Designing a nanobody against 8-oxo-dGTP diphosphatase

A tyrosine on one strand of 8-oxo-dGTP diphosphatase, with a phenylalanine close by on either side in the sequence, was the landmark of this site. The surrounding surface included loops rich in proline and alanine and a scattering of charged side chains.

The target sequence was: MVLVVAAALYDQQGRVLLAQRPEGKSMAGLWEFPGGKVEAGETPEQALVRELEEELGIRVDENSLKPITFASFGYPDFHLLMPLFGCECWEGDLHPREGQSFAWVSPQDLHTYPAPAADIPLFDVLSGKTSDSE

The starting nanobody was: EVQLVESGGGVVQPGGSLRLSCAASGFEISDSEIYWYRQAAGIERELIASINLRDSLFYVDSVKGRFTISRDNSENTMYLQMNSLRAEDTGLYYCAAMIPKANSDKFEADYWGQGTLVTVSS

A model of the two together, with the target as the first chain:
């Protein structure tokens, strides 16, 4: 079992941040939610706070993370479980620290971006919730 | 040993067609995400088509309706059918595959072919 955490960072218009893998990196050109593997001794929230700082340069209070959904996806040699947390506020200036590009994407448009198979179930859930604050 | 070998490149007139093949060995193509990239002279390599592990397709806008990515799991081969070719389609075409690995930092490993040249000229 591999546990990977991901964040849906929302802007004031309800768009979510996708990060595009840069040229020269694995899976270059694909878009994904920010996040990464949970390491030994971490909670999922702790891992996500660490990954958001490493990848985006932002600081997030782990108590402000809200669980949204999870993806459960079978690979040939292991199973992936990927919790998605919502995040509406952070400290610091969001910027790429790994050479990635960003896009702020309305949930209804998520499926127009090429993404790893594991992210598609997350796209399904978010795209079905346009205007869910009602 | 993992290998991807492209073939099918060549010289073609505008409006013509080519079919690129990419034979995989050392892994099962059905267990991977597959990609075609293209690199024109002086430009960074660009993702142009993909099939993910859920069989979702992507095409960059410049090739939609003209190119078709596919795979044949029984032959362990992926393809790119290129129709209505234009001069701007000239470049090196690379196939690539991503195989998830539990012990990598990003749980993925990429494999690349060496490229096959496509030249569209009158």
């Amino acid at each position: 079992m591999v546990l990977v955490v991901a964040a849906a960072l929302y802007d004031q218009q309800g768009r979510v941040l996708l990060a595009q893998r840069p040229e020269g990196k694995s899976m270059a050109g694909l878009w994904e939610f920010p996040g990464g593997k949970v390491e030994a001794g971490e909670t999922p929230e702790q891992a996500l706070v660490r990954e958001l700082e490493e990848e985006l340069g932002i600081r997030v209070d782990e108590n402000s993370l809200k669980p949204i959904t999870f993806a459960s996806f079978g690979y040939p040699d292991f199973h992936l479980l990927m919790p998605l947390f919502g995040c509406e506020c952070w400290e610091g200036d969001l910027h790429p620290r790994e050479g990635q590009s960003f896009a702020w994407v309305s949930p209804q448009d998520l499926h127009t971006y090429p993404a790893p198979a594991a992210d598609i179930p997350l796209f399904d859930v978010l795209s079905g919730k346009t205007s869910d604050s009602e | 040993e993992v290998q991807l070998v492209e073939s099918g490149g060549g010289v073609v007139q505008p409006g013509g067609s080519l079919r690129l093949s990419c034979a995989a060995s050392g892994f099962e193509i059905s267990d991977s995400e597959i990609y075609w990239y293209r690199q024109a002279a002086g430009i960074e390599r660009e993702l142009i088509a993909s099939i993910n592990l859920r069989d979702s397709l992507f095409y960059v806008d410049s090739v939609k309706g003209r190119f078709t990515i596919s795979r044949d799991n029984s032959e362990n081969t992926m393809y790119l059918q290129m129709n209505s070719l234009r001069a701007e389609d000239t470049g090196l075409y690379y196939c690539a595959a991503m195989i998830p690995k539990a012990n990598s930092d990003k749980f993925e490993a990429d494999y690349w072919g060496q490229g096959t040249l496509v030249t569209v000229s009158s």

All structures and binding outcomes here were predicted by computer, and none was measured. In each round a script made changes to the best design so far, called the template. Numbering runs sequentially along each chain and follows no antibody scheme. Changed positions always belong to the binder, and the residues they touched belong to the target.

Round 1 changed D to F at position 31 in CDR1 and F to V at position 58 in CDR2. The starting nanobody could not be placed reliably on the target, so neither old residue had assignable contacts. The variant ranked worse. Its placement was also uncertain, leaving no structural explanation.

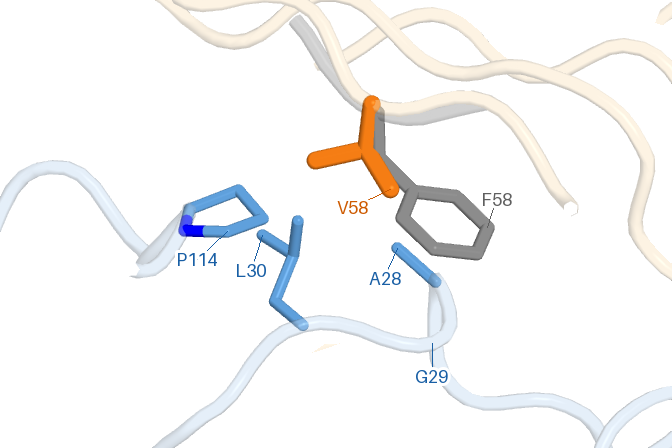
F to V at position 58, with the old binder overlaid on the new pose, the old side chain gray, the new one orange and target A28, G29, L30 and P114 blue. Each close-up shows one of several predicted models, with close polar atoms joined by dashes; the text follows the consensus of the predictions, so the two can differ.

Round 2 changed L to F at position 53 in CDR2 and E to S at position 108 in CDR3, again with no known partners. The ranking was essentially unchanged, and the starting design stayed the template. A larger hydrophobe and the removal of a negative charge did not settle the pose.

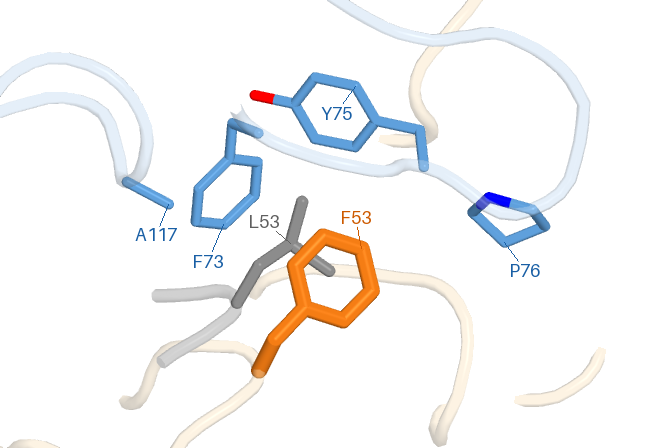
L to F at position 53, with target F73, Y75, P76 and A117.

Round 3 replaced two serines whose contacts were unknown, S to Y at position 32 and S to H at position 56. The predicted effect was positive, and this became the template. A defined pose emerged, in which binder H56 hydrogen-bonded to the backbone of target H111 and lay against H111 and I120, while binder Y32 had no consistent partner. Histidine plausibly offered reach and a flat face that serine lacked, although the two changes were not separated.

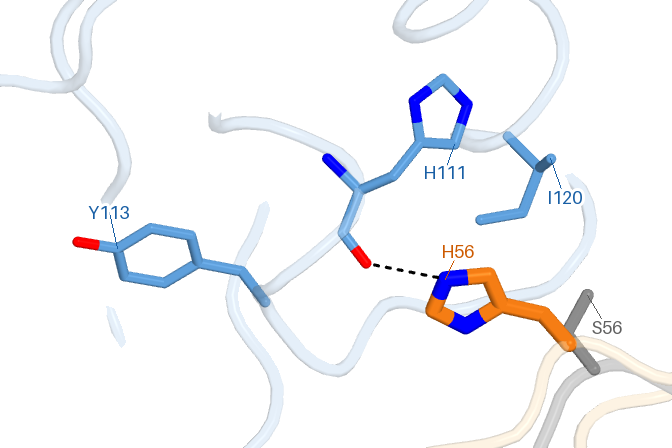
S to H at position 56, with target H111, Y113 and I120.

Round 4 changed P to A at position 100 and A to L at position 102, both in CDR3. The proline had rested on M27, Y75 and F78, while the alanine touched F78 and hydrogen-bonded through its backbone to K37. The modelled interaction got weaker. The leucine added V2, but position 100 lost M27, and binder D110 lost its bond to target S26. Removing proline may have loosened the loop.

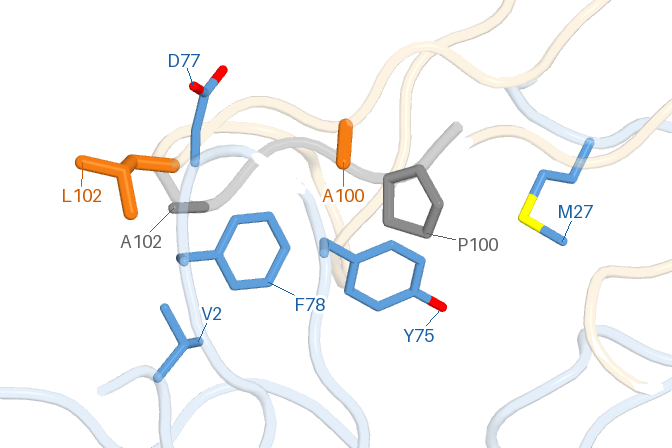
P to A at position 100 and A to L at position 102, with target V2, M27, Y75 and F78.

Round 5 changed only N to Q at position 103, where the backbone had hydrogen-bonded to K37. This design was predicted to bind better and was carried forward. The glutamine merely grazed K37, so its own contacts did not explain the gain. Elsewhere, binder Y32 reached target P76 and binder E33 reached P116 and A117, while binder L53 and I99 left Y75. The extra methylene may have acted by subtly reseating the loops.

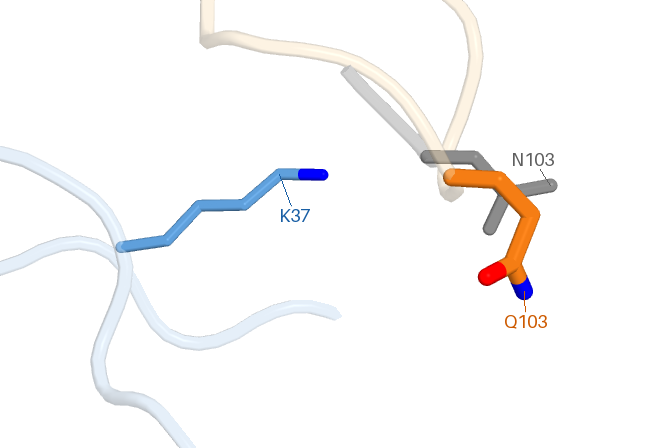
N to Q at position 103, with target K37.

Round 6 changed Y to R at position 35 and A to V at position 102. The tyrosine had leaned on L30, and the alanine still met K37 and F78. The variant ranked far worse and could no longer be placed with confidence. A charge beside a leucine, or a branched side chain in a tight loop, could each have been responsible.

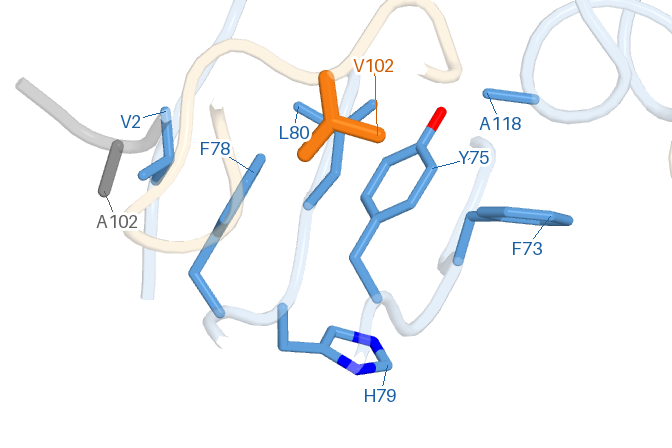
A to V at position 102, overlaid on the earlier pose, with target V2, Y75, F78 and L80.

Round 7 changed N to D at position 52 and F to L at position 107. The asparagine had bonded to the A115 backbone and touched A117, and the phenylalanine had covered M27 with its own backbone bonded to S26. The predicted effect was strongly negative, and no dependable pose remained. Aspartate's side chain cannot donate a hydrogen bond as asparagine's does, which may have mattered beside a backbone carbonyl.

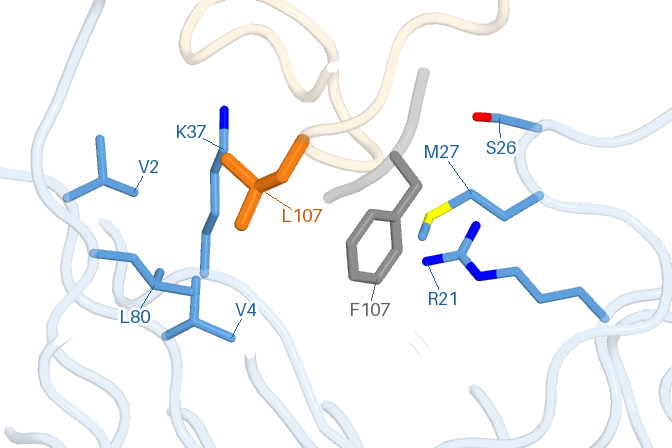
F to L at position 107, with target R21, S26, M27 and K37.

Round 8 changed N to M at position 52 and H to V at position 56, residues that had bonded to the backbones of A115 and H111 respectively. By the model, the result was far less likely to bind. Its position on the target was unresolved, but neither new side chain could have kept those bonds, a plausible cost for CDR2.

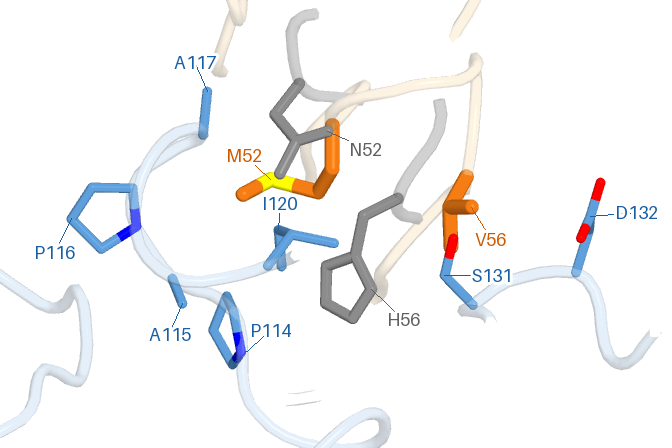
N to M at position 52 and H to V at position 56, with target A115, P116, A117 and I120.

Round 9 changed F to W at position 58 and S to N at position 104. The phenylalanine had touched P114, and the serine's backbone had bonded to K37. The modelled interaction got stronger, giving a new template. The tryptophan spread over Y113 and P114 and hydrogen-bonded to the T112 backbone, while the asparagine simply kept the K37 bond. The indole, with its broader face and NH donor, seemed the likelier contributor, though it was not tested alone.

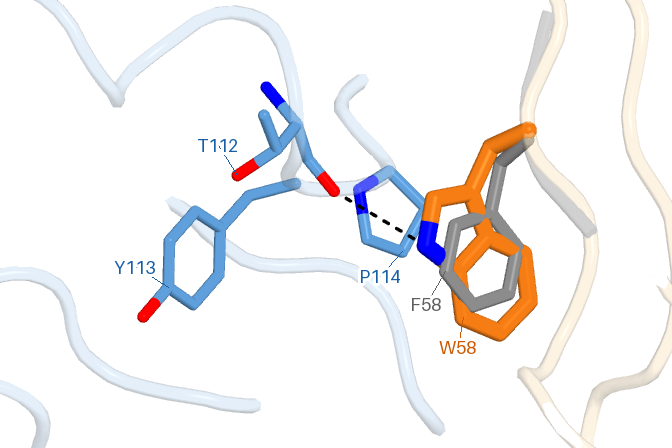
F to W at position 58, with target T112, Y113 and P114.

Round 10 changed H to Y at position 56 and P to A at position 100. The histidine had engaged H111 and I120, and the proline Y75 and F78. The design was predicted to bind far worse. The tyrosine bonded to the H111 and Y113 backbones, and the alanine kept both aromatic partners, but CDR3 lost hydrogen bonds from A102 to target K37 and from D110 to target M27. Those losses suggested that proline helped shape the whole loop.

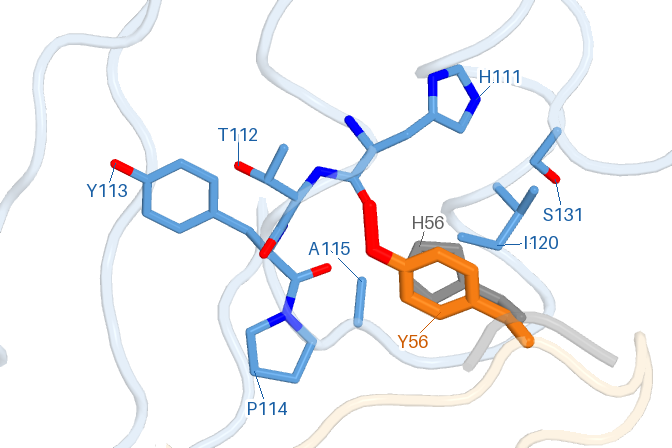
H to Y at position 56, with target H111, Y113 and I120.

Round 11 repeated P to A at position 100 and A to L at position 102 on the newer template, where the proline met Y75 and F78 and the alanine met K37 and F78. The pair ranked far worse. The leucine only brushed V2 and F78, and the backbone bonds to K37 from positions 102 and 104 disappeared, again consistent with a disturbed CDR3.

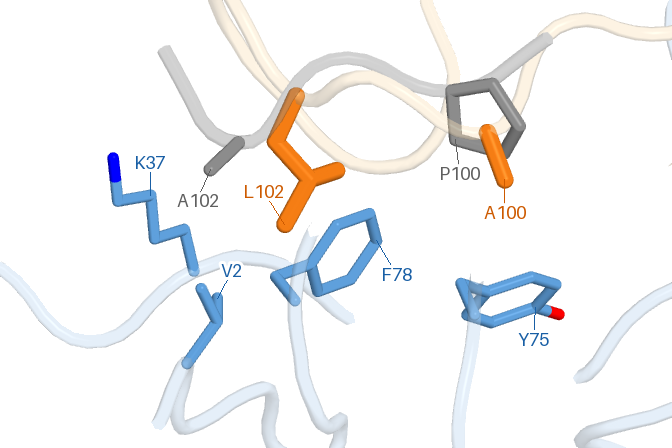
P to A at position 100 and A to L at position 102, with target V2, K37, Y75 and F78.

Round 12 changed H to Y at position 56, which had touched H111 and I120, and A to G at position 102, which had touched K37 and F78. The modelled interaction got much weaker. The tyrosine preserved the H111 bond and the I120 contact, but the glycine lost F78, and positions 102 and 104 both gave up their bonds to K37. Glycine may have left the loop too flexible.

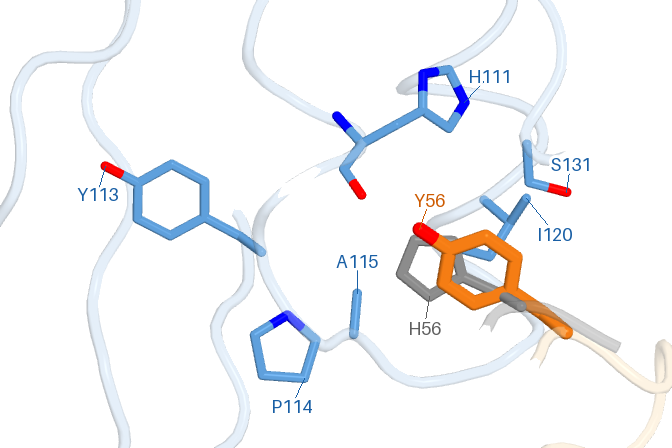
H to Y at position 56, with target H111, P114, A115 and I120.

Round 13 changed H to Y at position 56, K to D at position 106 and D to E at position 110. The histidine had held H111 and I120, the lysine had touched R21 and formed a salt bridge with E55, and the aspartate had bonded to S26 and the M27 backbone. The combination ranked better and became the template. In a shifted pose, the tyrosine lay on I120 and S131, binder D106 had no lasting contact, and the glutamate kept its predecessor's bonds while also resting against M27. Since the same tyrosine had appeared in two losing designs, its value probably depended on the accompanying changes, or the gain came from them.

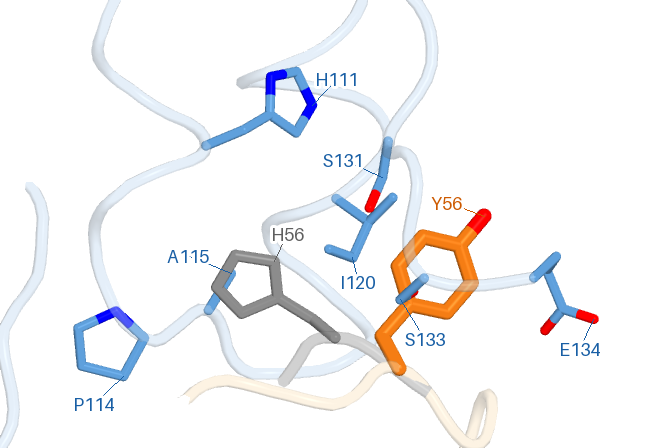
H to Y at position 56, with target H111, I120, S131 and S133.

Round 14 changed L to P at position 53 and A to L at position 102. The old leucine had sat against F73 and Y75, and the alanine now only skimmed F78. The predicted effect was negative. The binder moved, with the proline touching I120 and the new leucine V2 and F78. Proline's short, constrained ring probably served the aromatic patch less well.

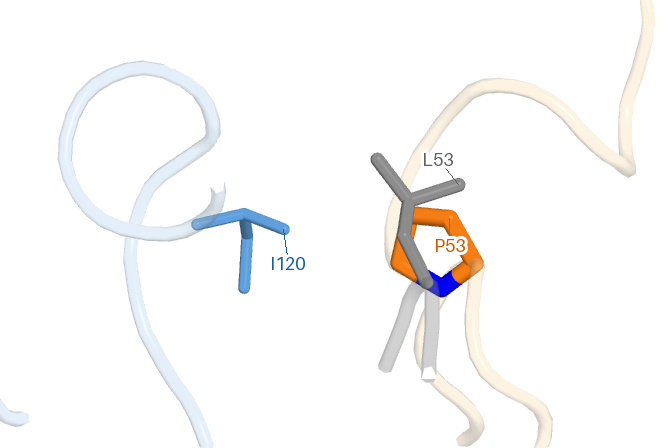
L to P at position 53, the old binder overlaid on the new pose, with target I120.

Round 15 changed N to D at position 52 and K to V at position 101. The asparagine had contacted A115 through A117, while the lysine ran past Y75, L80, M82, P116 and A118 and formed a salt bridge with D119. The model judged this variant much less likely to bind. In an altered pose, the aspartate lost the A115 bond, and the valine touched Y75 and F78, with a backbone bond to R21. Valine presumably could not replace a long chain that offered both a greasy stem and a charged tip.

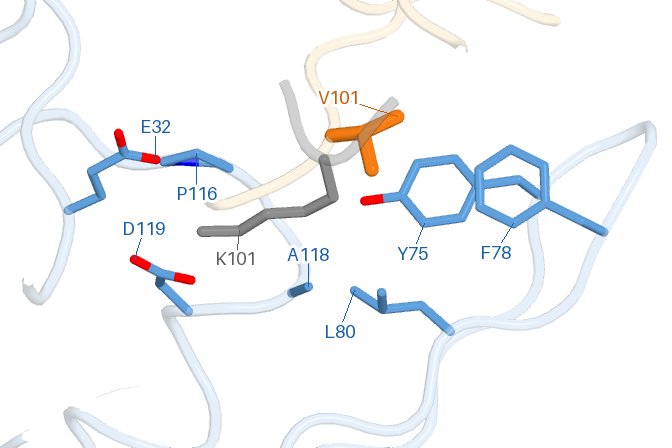
K to V at position 101, with target Y75, F78, L80 and D119.

Round 16 changed L to R at position 57, which had no regular partner, and A to L at position 102, which lightly touched F78. The design ranked far worse. The arginine found no partner either, and the new leucine reached V4 and F78, but the binder shifted, breaking the salt bridge from framework R45 to target E23 and taking binder M98 and P100 off L30. Extra bulk at position 102 may have displaced its neighbours.

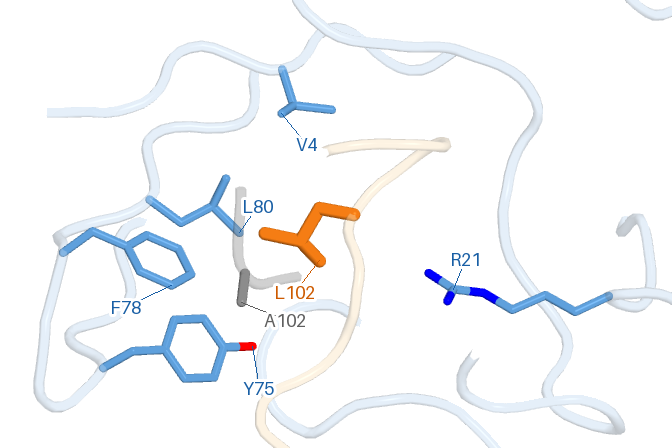
A to L at position 102, the old binder overlaid on the new pose, with target V4, Y75 and F78.

Round 17 changed L to I at position 53 and R to W at position 54. The leucine had covered F73 and Y75, and the arginine had touched F73, A117 and I120 and bonded to the A117 backbone. The variant was predicted to bind worse. Although the pose moved, the isoleucine kept both aromatic partners. The tryptophan kept F73 and bonded to the S72 backbone but left A117 and I120, which was perhaps the costlier exchange.

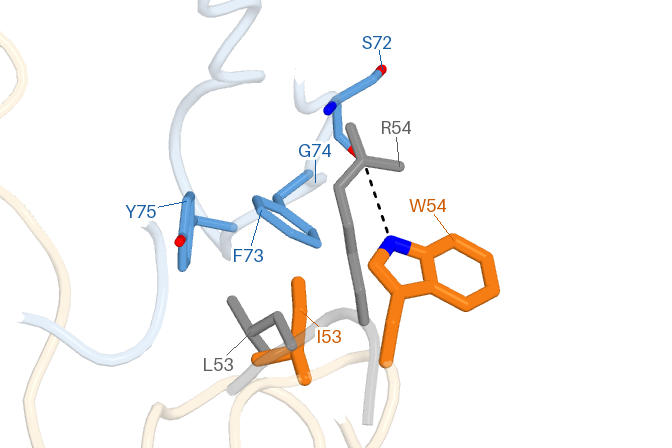
L to I at position 53 and R to W at position 54, the old binder overlaid on the new pose, with target S72, F73 and Y75.

Round 18 changed K to V at position 101, Q to L at position 103 and F to L at position 107. The lysine had reached D119 across hydrophobic residues, the glutamine had touched V2 and K37, and the phenylalanine F78. The modelled interaction got far weaker. With the binder repositioned, L103 lay against V4, A6, E32 and P34 through G36, and L107 against V2 and F78, while V101 again met Y75 and F78. The new packing apparently did not repay the loss of the salt bridge and the earlier fit.

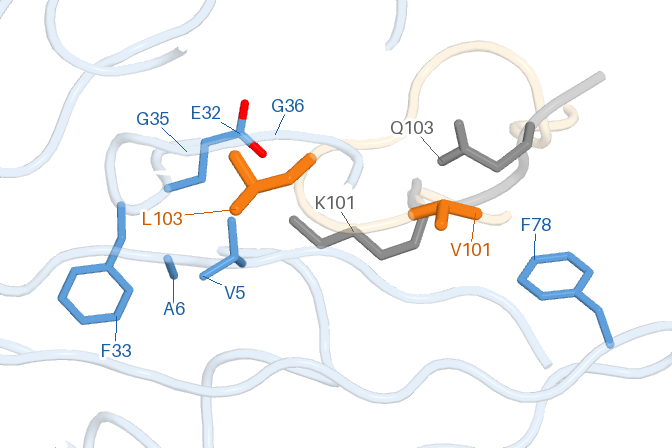
K to V at position 101 and Q to L at position 103, the old binder overlaid on the new pose, with target A6, E32, G35, G36 and F78.

The best design came from round 13 and ranked far better than the start, with a confidently predicted interface. It carried the new residues Y32, Y56, W58, Q103, N104, D106 and E110.

Its sequence was: EVQLVESGGGVVQPGGSLRLSCAASGFEISDYEIYWYRQAAGIERELIASINLRDYLWYVDSVKGRFTISRDNSENTMYLQMNSLRAEDTGLYYCAAMIPKAQNDDFEAEYWGQGTLVTVSS

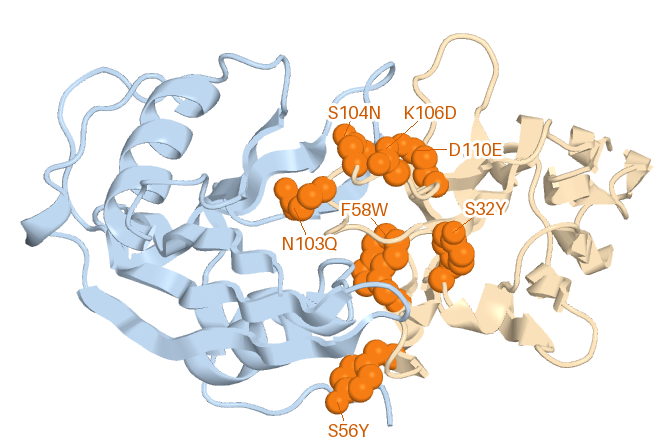
The final complex, with the target pale blue, the binder pale orange and side chains that differ from the start as orange spheres.

The predictions favored a binder that covered the target's hydrophobic patches while hydrogen-bonding to its exposed backbone. In CDR2, that meant an amide at position 52 for A115, a leucine-like side chain at 53 for F73 and Y75, arginine at 54 for A117, a polar aromatic at 56 for I120 and tryptophan at 58 for T112 through P114. In CDR3, it meant proline at 100, a long cation at 101 for D119, alanine at 102, glutamine at 103, an aromatic at 107 for F78 and an acid at 110 for S26 and M27. Binder Y35 on target L30 added support, as did salt bridges from binder R45 and D105 to target E23 and K37.

The predictions disfavored removing the donor at 52, the proline at 100 or the lysine at 101, putting arginine at 35, and making 102 either larger or smaller. Only the glutamine at 103 was tested alone, so the other preferences remained inferences from combined changes and modelled contacts.